The target is a DUF4426 domain-containing protein from Cytophagales.

Target sequence: MQIARQFLLAVLGGKYDDAYRMLAPEVKVSVSPVRFRAAAEPIYRQGQQRGAGIDLYRLGLRIGENDQVRWFYAFTFKSDSLVKAPQQLDVSFRDSAATGVLEFRMVPPAAESSPGSPR

Starting nanobody, numbered sequentially like the target: QVQLVESGGGLVQAGGSLRLSCAASGRTSSIRLTGWFRQAPGKEREFVAAIISKTDSTYYADSVKGRFTISRDNAKNTVYLQMNSLKPEDTAVYYCAATTSRSLYFDEDGDSYWGQGTQVTVSS

In silico complex, binder last:
Amino acid sequence: MQIARQFLLAVLGGKYDDAYRMLAPEVKVSVSPVRFRAAAEPIYRQGQQRGAGIDLYRLGLRIGENDQVRWFYAFTFKSDSLVKAPQQLDVSFRDSAATGVLEFRMVPPAAESSPGSPR
Amino acid sequence: QVQLVESGGGLVQAGGSLRLSCAASGRTSSIRLTGWFRQAPGKEREFVAAIISKTDSTYYADSVKGRFTISRDNAKNTVYLQMNSLKPEDTAVYYCAATTSRSLYFDEDGDSYWGQGTQVTVSS
């Protein structure tokens, strides 16, 4: 959890070099610093609009690329503390040691859980 | 729809073993990830172990690594949790959960299917 929070704070603060160093080695092989910055910019922009304060919201398991289990943490902005459906910021890792970031994304709240429900 | 039924809980002395079963029924071919969770009185629900249906890749909480083993019998649509070297702090209601999506959150949501739980009590 510590690396996930540090990674997001670095991105939110525009410290892209610091955030890039927290990526897993296998990600650095395929993602250049320039591509990383472009992918992280939407999170940075949200931080500029909302403030950079974040709290742990929830955690879970995710099926990642190649059908491997990923450990992930979801954070929300402190500015969303009174919002029923806050913006999630997800950071994923290989395992619970959580030493290198594999994936990160902005995730719409609650709506992702509905489409798979049987009717 | 998917239904999950846990079994195998009970009372055991510290150092003992139990095997929990999670039997799935309904649209079991749509299950992508099955996991075990536990909740002790007055505590938050805690992740224990998980297995991916397609690959049998497994994952464990640090507190149970080396003591617990998750496994799956595809022919029986059953996921097992073998619990060895049990400690009093393992005392909890154990829940089986499965997701048909990519994500299984440790709190409840609408894409996760949960069993009703089975009590495990470890006495000293």
């Amino acid at each position: 959890m510590q690396i996930a929070r540090q990674f997001l704070l670095a991105v939110l603060g525009g410290k892209y070099d610091d955030a890039y160093r927290m990526l897993a080695p296998e990600v650095k092989v395929s993602v250049s610093p320039v591509r990383f910055r472009a992918a992280a910019e939407p999170i940075y922009r949200q931080g500029q609009q909302r403030g950079a304060g974040i709290d742990l919201y929830r955690l879970g398991l995710r099926i990642g690329e190649n059908d491997q289990v990923r450990w992930f943490y979801a954070f929300t902005f402190k500015s969303d503390s009174l919002v029923k459906a806050p913006q999630q910021l997800d950071v994923s890792f290989r395992d619970s040691a959580a030493t290198g970031v594999l994936e990160f994304r902005m995730v719409p709240p609650a709506a992702e859980s509905s489409p798979g429900s049987p009717r | 729809q998917v239904q999950l039924v846990e079994s195998g809980g009970g009372l055991v002395q510290a150092g003992g073993s139990l095997r929990l079963s999670c039997a799935a029924s309904g649209r079991t071919s749509s299950i992508r990830l099955t996991g075990w969770f536990r909740q002790a009185p007055g505590k938050e629900r805690e992740f224990v172990a998980a297995i991916i249906s397609k690959t049998d890749s497994t994952y464990y909480a640090d507190s149970v690594k080396g003591r617990f083993t998750i496994s799956r019998d595809n022919a029986k649509n059953t996921v097992y949790l073998q619990m060895n070297s049990l400690k009093p702090e393992d005392t909890a209601v154990y829940y089986c959960a499965a997701t048909t999506s990519r994500s299984l959150y440790f709190d409840e949501d609408g894409d996760s299917y949960w069993g009703q739980g089975t009590q495990v009590t470890v006495s000293s």

All structures and binding outcomes here are computed predictions, untested by experiment.

Might the A50M, Y105D variant be expected to bind more poorly than the starting nanobody, our baseline? Yes, far poorer binding is expected. In the baseline, CDR2's Ala50 only grazes the target's Leu61, while CDR3's Tyr105 rests against target Arg58 and Phe72. The variant cannot be placed reliably, so its contacts are unknown and neither swap can be singled out.

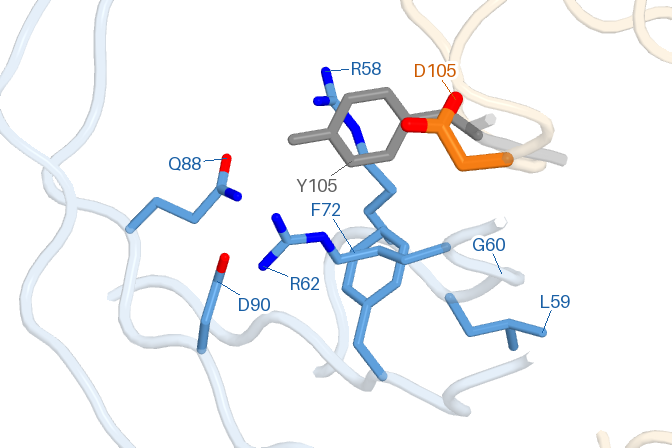
Y105D near target Arg58 and Phe72, with the old side chain gray, the new one orange and target residues blue. Each close-up shows one of several predicted models, with close polar atoms joined by dashes; a bond that most other predictions lack is treated as absent in the text.

Is D109N predicted to make a better or a worse binder? A worse one. Asp109 in CDR3 brushes the target's Arg58, whereas asparagine finds no steady partner and the pose moves. Losing a negative charge near that arginine may matter, though so faint a contact explains little.

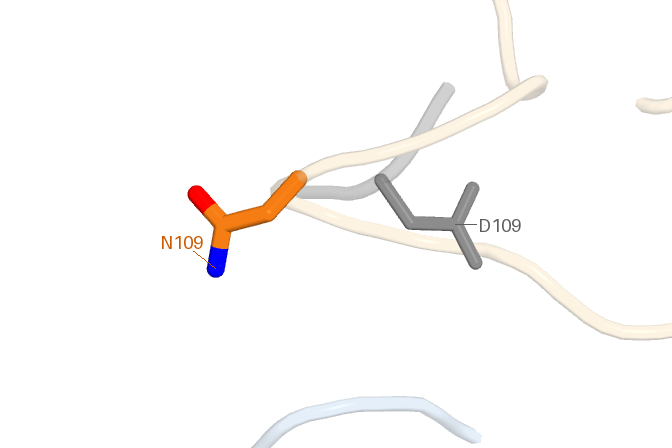
D109N, with the old binder laid onto the new pose and no target residue close enough to draw.

If Y59W and Y105R were the only differences from the baseline, would predicted binding stay the same? No, it would decrease. CDR2's Tyr59 lies against target Leu61, Val69 and Asp95, hydrogen-bonding to the Asp95 backbone. Tryptophan adds bulk there, and arginine at 105 could repel the target's Arg58, but without a trustworthy pose both explanations are guesses.

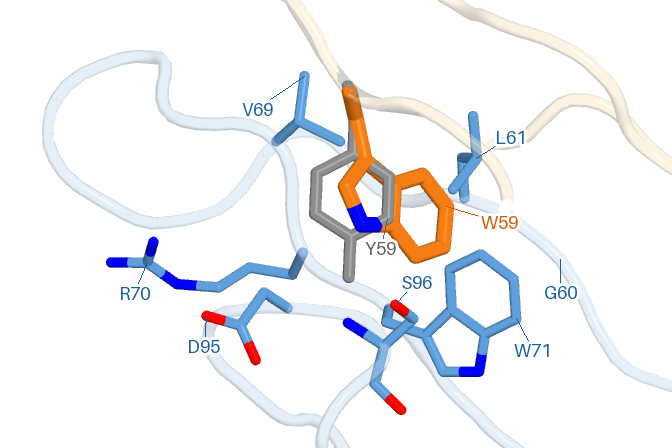
Y59W laid onto the earlier pose, near target Leu61, Val69 and Asp95.

Up, down or flat: where does the S103E trial send predicted binding? Up. Ser103 in CDR3 hydrogen-bonds to the target's Arg62. In a shifted pose, glutamate forms salt bridges with target Arg62 and Arg105 and leans on Phe72. Its longer reach probably helps, and its charge suits the arginines. This variant becomes the baseline.

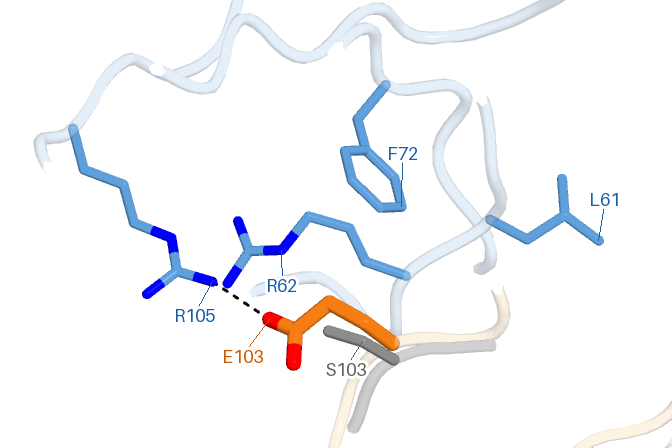
S103E with target Arg62, Phe72 and Arg105.

Is the F106V, D111I variant a weaker or stronger partner in the model? Much weaker, it appears. CDR3's Phe106 pairs its backbone with target Leu59 and covers Leu59, Gly60, Leu61 and Trp71; Asp111, in the same loop, has no lasting target contact. No dependable pose emerges, and this trial cannot separate the two swaps.

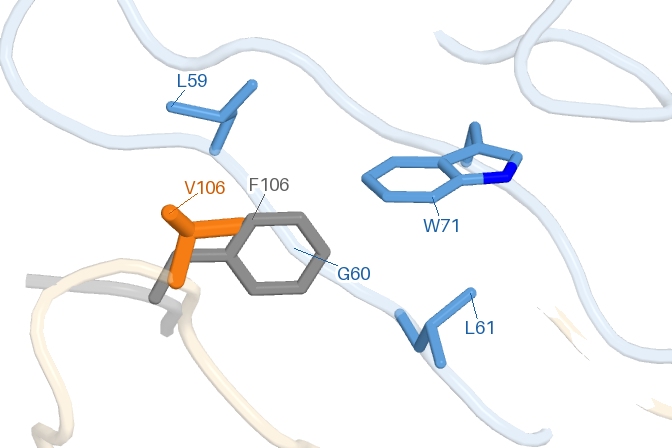
F106V beside target Leu59, Gly60, Leu61 and Trp71.

What does L104F do to complex formation? It is predicted to disfavour it strongly. Leucine and phenylalanine at this CDR3 position make the same backbone hydrogen bond with the target's Leu61. Elsewhere, binder Glu103 trades packing on target Phe72 for Arg62, and binder Ile52 leaves target Asp67. The ring may disturb how the loop sits, but these changes hardly explain so large a drop.

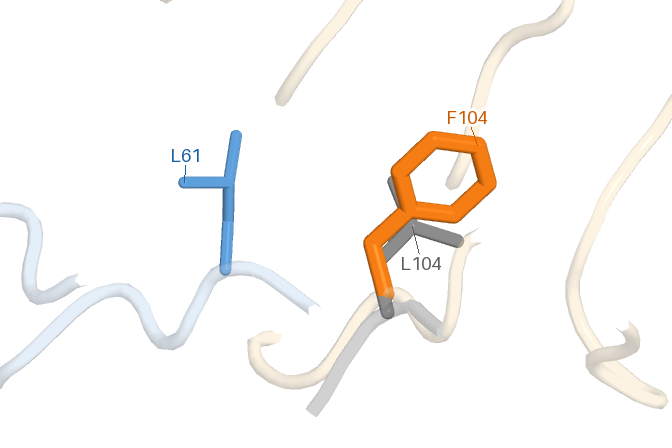
L104F beside target Leu61.

Might F106V with D107N be expected to bind more poorly? No, it should bind better. Val106 keeps the backbone bond to target Leu59 and the packing on Leu59 and Trp71, giving up Gly60 and Leu61. Next along CDR3, asparagine exchanges Asp107's salt bridge with target Arg58 for hydrogen bonds to the backbone of Tyr57 and Leu59, while lying against Arg58 and Leu59. An amide can donate such bonds to a strand's carbonyls, which a carboxylate cannot.

The binder's Leu33, Phe37 and Phe47 also gain contacts with target Val69, Trp71 and Ser96, respectively. The credit belongs to the pair of swaps, and both enter the baseline. Valine at 106 is evidently acceptable in this company.

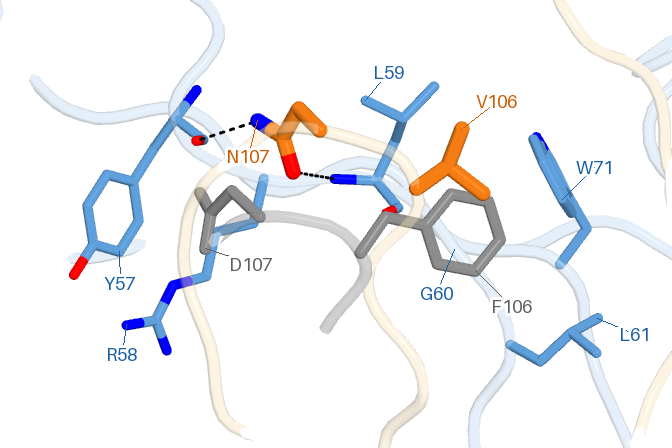
F106V and D107N along target Tyr57 to Leu61 and Trp71.

Would L104F with V106L give a better or a worse binder? A worse one, by prediction. Both positions keep their backbone bonds, and Leu106 touches target Leu59 and Trp71 as valine does. However, the framework's Phe37 loses target Leu61 and Trp71, and CDR1's Leu33 loses Val69. The added bulk may loosen the surrounding fit, consistent with the earlier L104F trial.

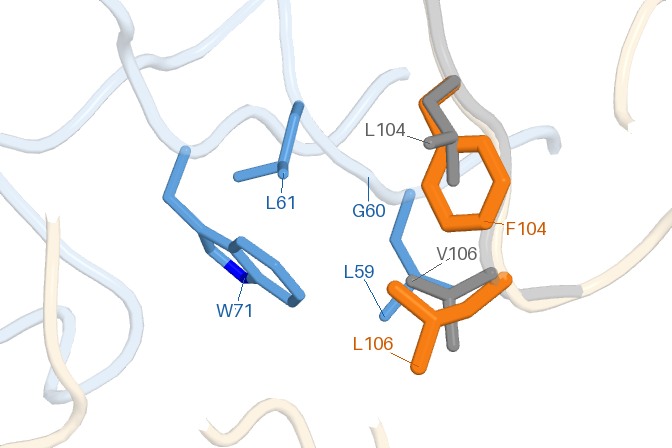
V106L and L104F near target Leu59, Leu61 and Trp71.

With only L33R and Y59F changed, would predicted binding hold steady? No, it would fall sharply. Leu33 sits on the target's hydrophobic Ile63 and Val69; arginine keeps Ile63 and bonds to its backbone, but lets go of Val69. Binder Tyr59, which in this baseline hydrogen-bonds to the backbone of target Asp67, loses that bond as phenylalanine and simply rests on Ile63, Asp67 and Val69. Framework bonds to target Asp95 and Ser96 also disappear. A charge on a greasy patch is a plausible cost, though neither swap is tested alone.

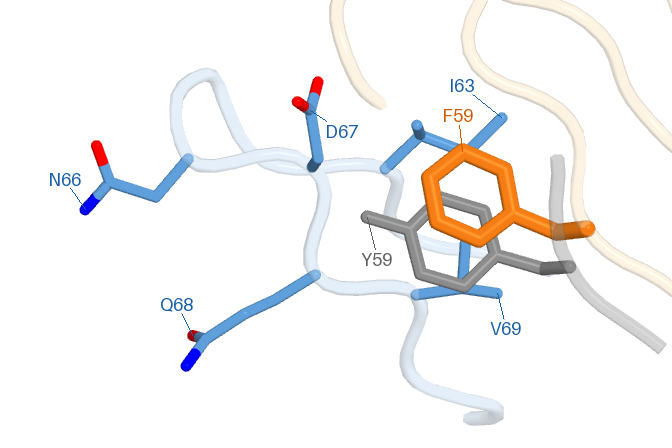
Y59F near target Ile63, Asp67 and Val69.

Does Y105G move predicted binding up, down or nowhere? Far down. Binder Tyr105 hydrogen-bonds to target Arg58 and packs against both it and Phe72, while glycine merely skims Leu59 and Gly60. Binder Phe37 also comes away from target Trp71. Removing the side chain probably leaves the Arg58 and Phe72 surface uncovered and makes the loop floppier.

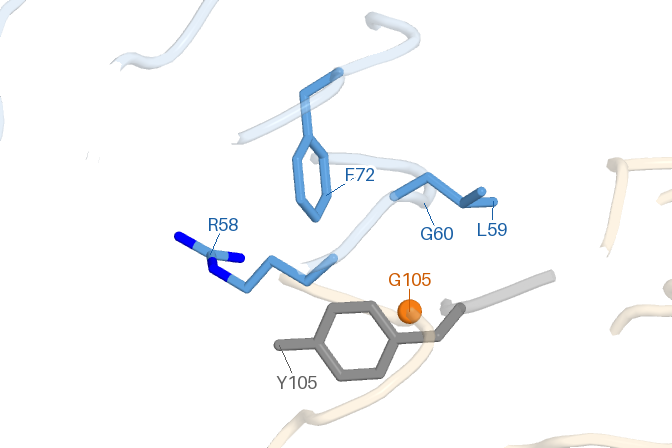
Y105G with target Arg58, Leu59, Gly60 and Phe72.

Is the L104D variant modelled as a weaker or stronger partner? Far weaker, it appears. The binder's Leu104 pairs its backbone with target Leu61, and with aspartate no convincing pose is found. Since both a large ring and a small acid fare badly, leucine's size and hydrophobicity may help shape CDR3.

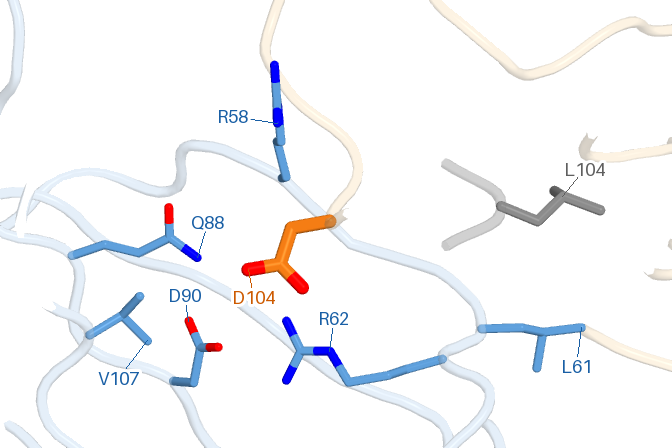
L104D laid onto the earlier pose, near target Arg58, Leu61 and Arg62.

How should I52N with Y59S affect complex formation? It is predicted to leave it about the same. In CDR2, Ile52's packing on target Asp67 and Val69 gives way to an asparagine hydrogen bond to the Asp67 backbone. Ser59 keeps Val69 but loses tyrosine's bond to that backbone, so one swap may compensate for the other. CDR1 gains contacts as the framework loses some. The baseline stays.

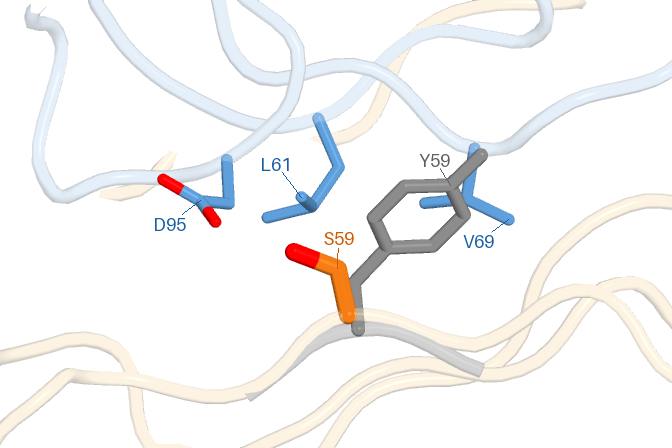
Y59S near target Leu61, Val69 and Asp95, with the old binder laid onto the new pose.

Should we expect poorer binding from Y105M with V106Y? Yes, much poorer binding is predicted. Met105 still lies on target Arg58 and Phe72, without tyrosine's hydrogen bond. Tyr106 retains the backbone pairing but loses the packing on target Leu59 and Trp71, and binder Phe37 loses Leu61 and Trp71. Disruption of this hydrophobic cluster is a likely cause, though the swaps come together.

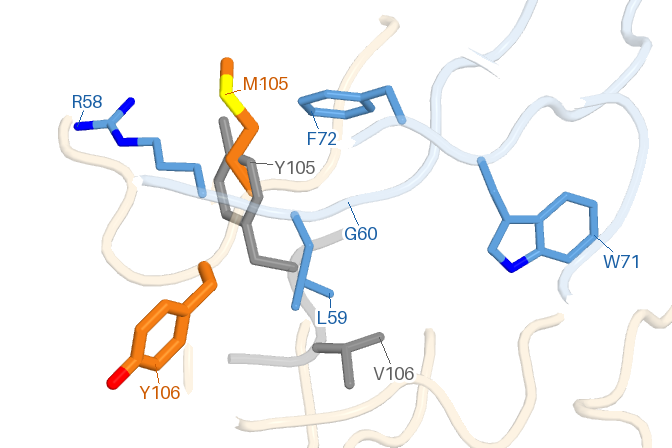
Y105M and V106Y near target Arg58, Leu59, Trp71 and Phe72.

Do T55N and E103I make the predicted binder better or worse? Neither; it stays comparable, and the baseline is kept. CDR2 position 55 only grazes target Asp67 with either residue. Ile103 forfeits the salt bridge to target Arg62 but still leans on Phe72, suggesting that the earlier gain at 103 need not depend on charge.

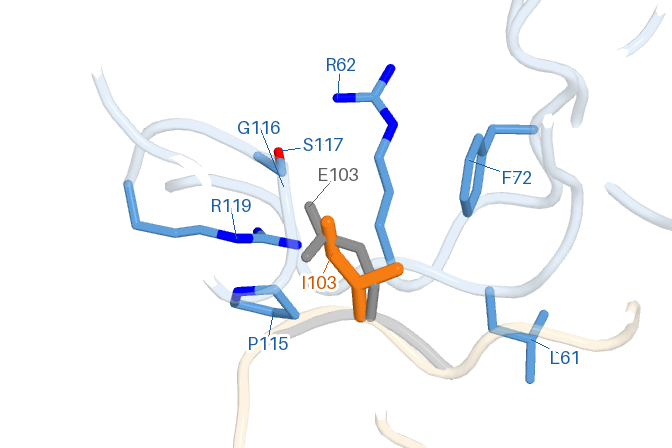
E103I near target Arg62 and Phe72.

If E103Q and Y105I were the only differences, would predicted binding remain the same? Yes, roughly, so neither is adopted. Gln103 hydrogen-bonds to target Arg62 in place of the salt bridge, and no longer touches Phe72. Ile105 covers target Arg58 and Phe72 without a hydrogen bond. In this pairing, packing at 105 seems to matter more than tyrosine's ring or hydroxyl.

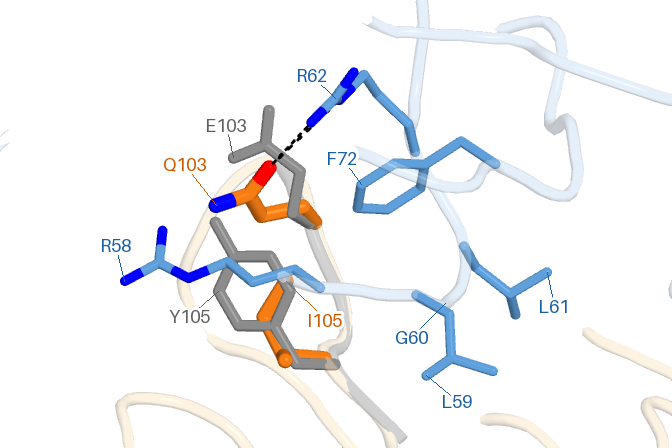
E103Q and Y105I near target Arg58, Arg62 and Phe72.

Up, down or flat: what is predicted for Y105D on its own? Down. Aspartate gains a salt bridge with target Arg58, as does binder Glu103, but it loses Phe72. Binder Asn107 also gives up its packing on target Arg58 and its bond to the Leu59 backbone. The new charge pairs apparently fail to repay those losses.

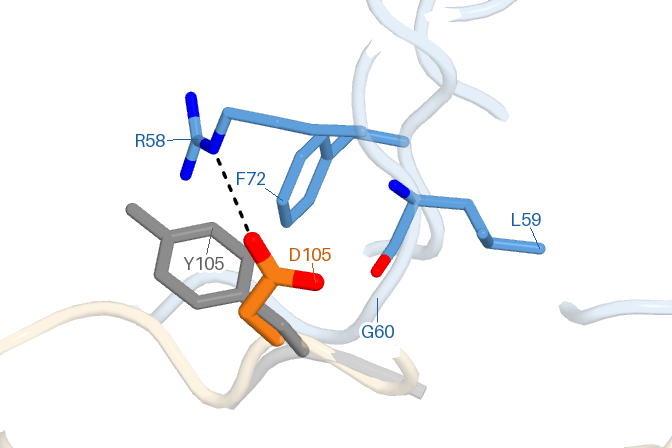
Y105D with target Arg58 and Phe72.

Is the Y105W, N107G variant predicted to be a weaker or stronger partner? Weaker, it appears. Trp105 still covers target Arg58 and Phe72, though without the hydrogen bond. Gly107 has no stable contact, so the bonds to the target's Tyr57 and Leu59 backbone vanish, and binder Val106 slips off target Trp71. Losing the amide is a reasonable explanation, but tryptophan may contribute.

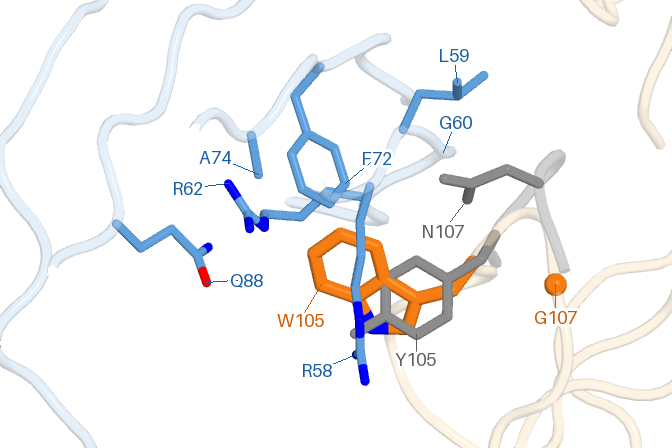
Y105W and N107G near target Arg58, Leu59 and Phe72.

The best design carries S103E, F106V and D107N. It is predicted to bind far better than the starting nanobody, with moderate confidence in the modelled interface.

Final sequence: QVQLVESGGGLVQAGGSLRLSCAASGRTSSIRLTGWFRQAPGKEREFVAAIISKTDSTYYADSVKGRFTISRDNAKNTVYLQMNSLKPEDTAVYYCAATTSRELYVNEDGDSYWGQGTQVTVSS

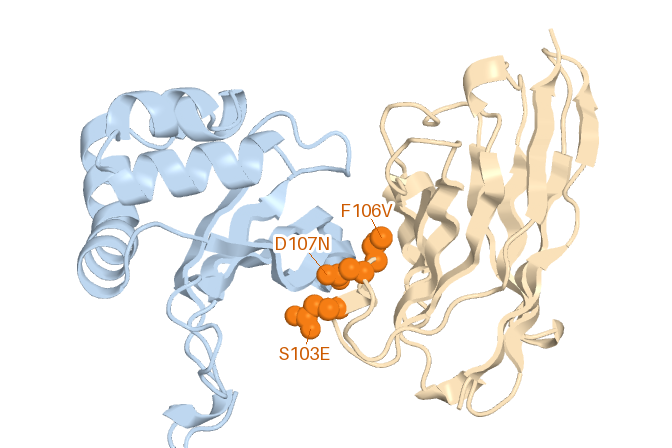
The final complex, with the target pale blue, the binder pale orange and the changed side chains as orange spheres.

The predictions favour a CDR3 that runs along the target's strand, with binder positions 102, 104 and 106 pairing their backbones with target Ile63, Leu61 and Leu59. Position 103 suits a side chain that reaches target Arg62 or Phe72, with glutamate, glutamine and isoleucine comparable in the combinations tried. Position 104 does best as leucine, and 105 as tyrosine or possibly isoleucine, covering target Arg58 and Phe72. Compact Val106 against target Trp71 works together with Asn107, whose amide bonds to the target backbone, and Asp109 is worth keeping.

Around this loop, the models favour hydrophobic support from binder Leu33 on target Ile63 and Val69, and from binder Phe37 and Phe47 on target Leu61 and Trp71. CDR2 appears more adaptable, accepting Asn52 with Ser59. The predictions discourage phenylalanine or aspartate at 104, glycine or aspartate at 105, and combinations that pull the binder off target Trp71 and Val69 together. An extra salt bridge does not by itself ensure better predicted binding.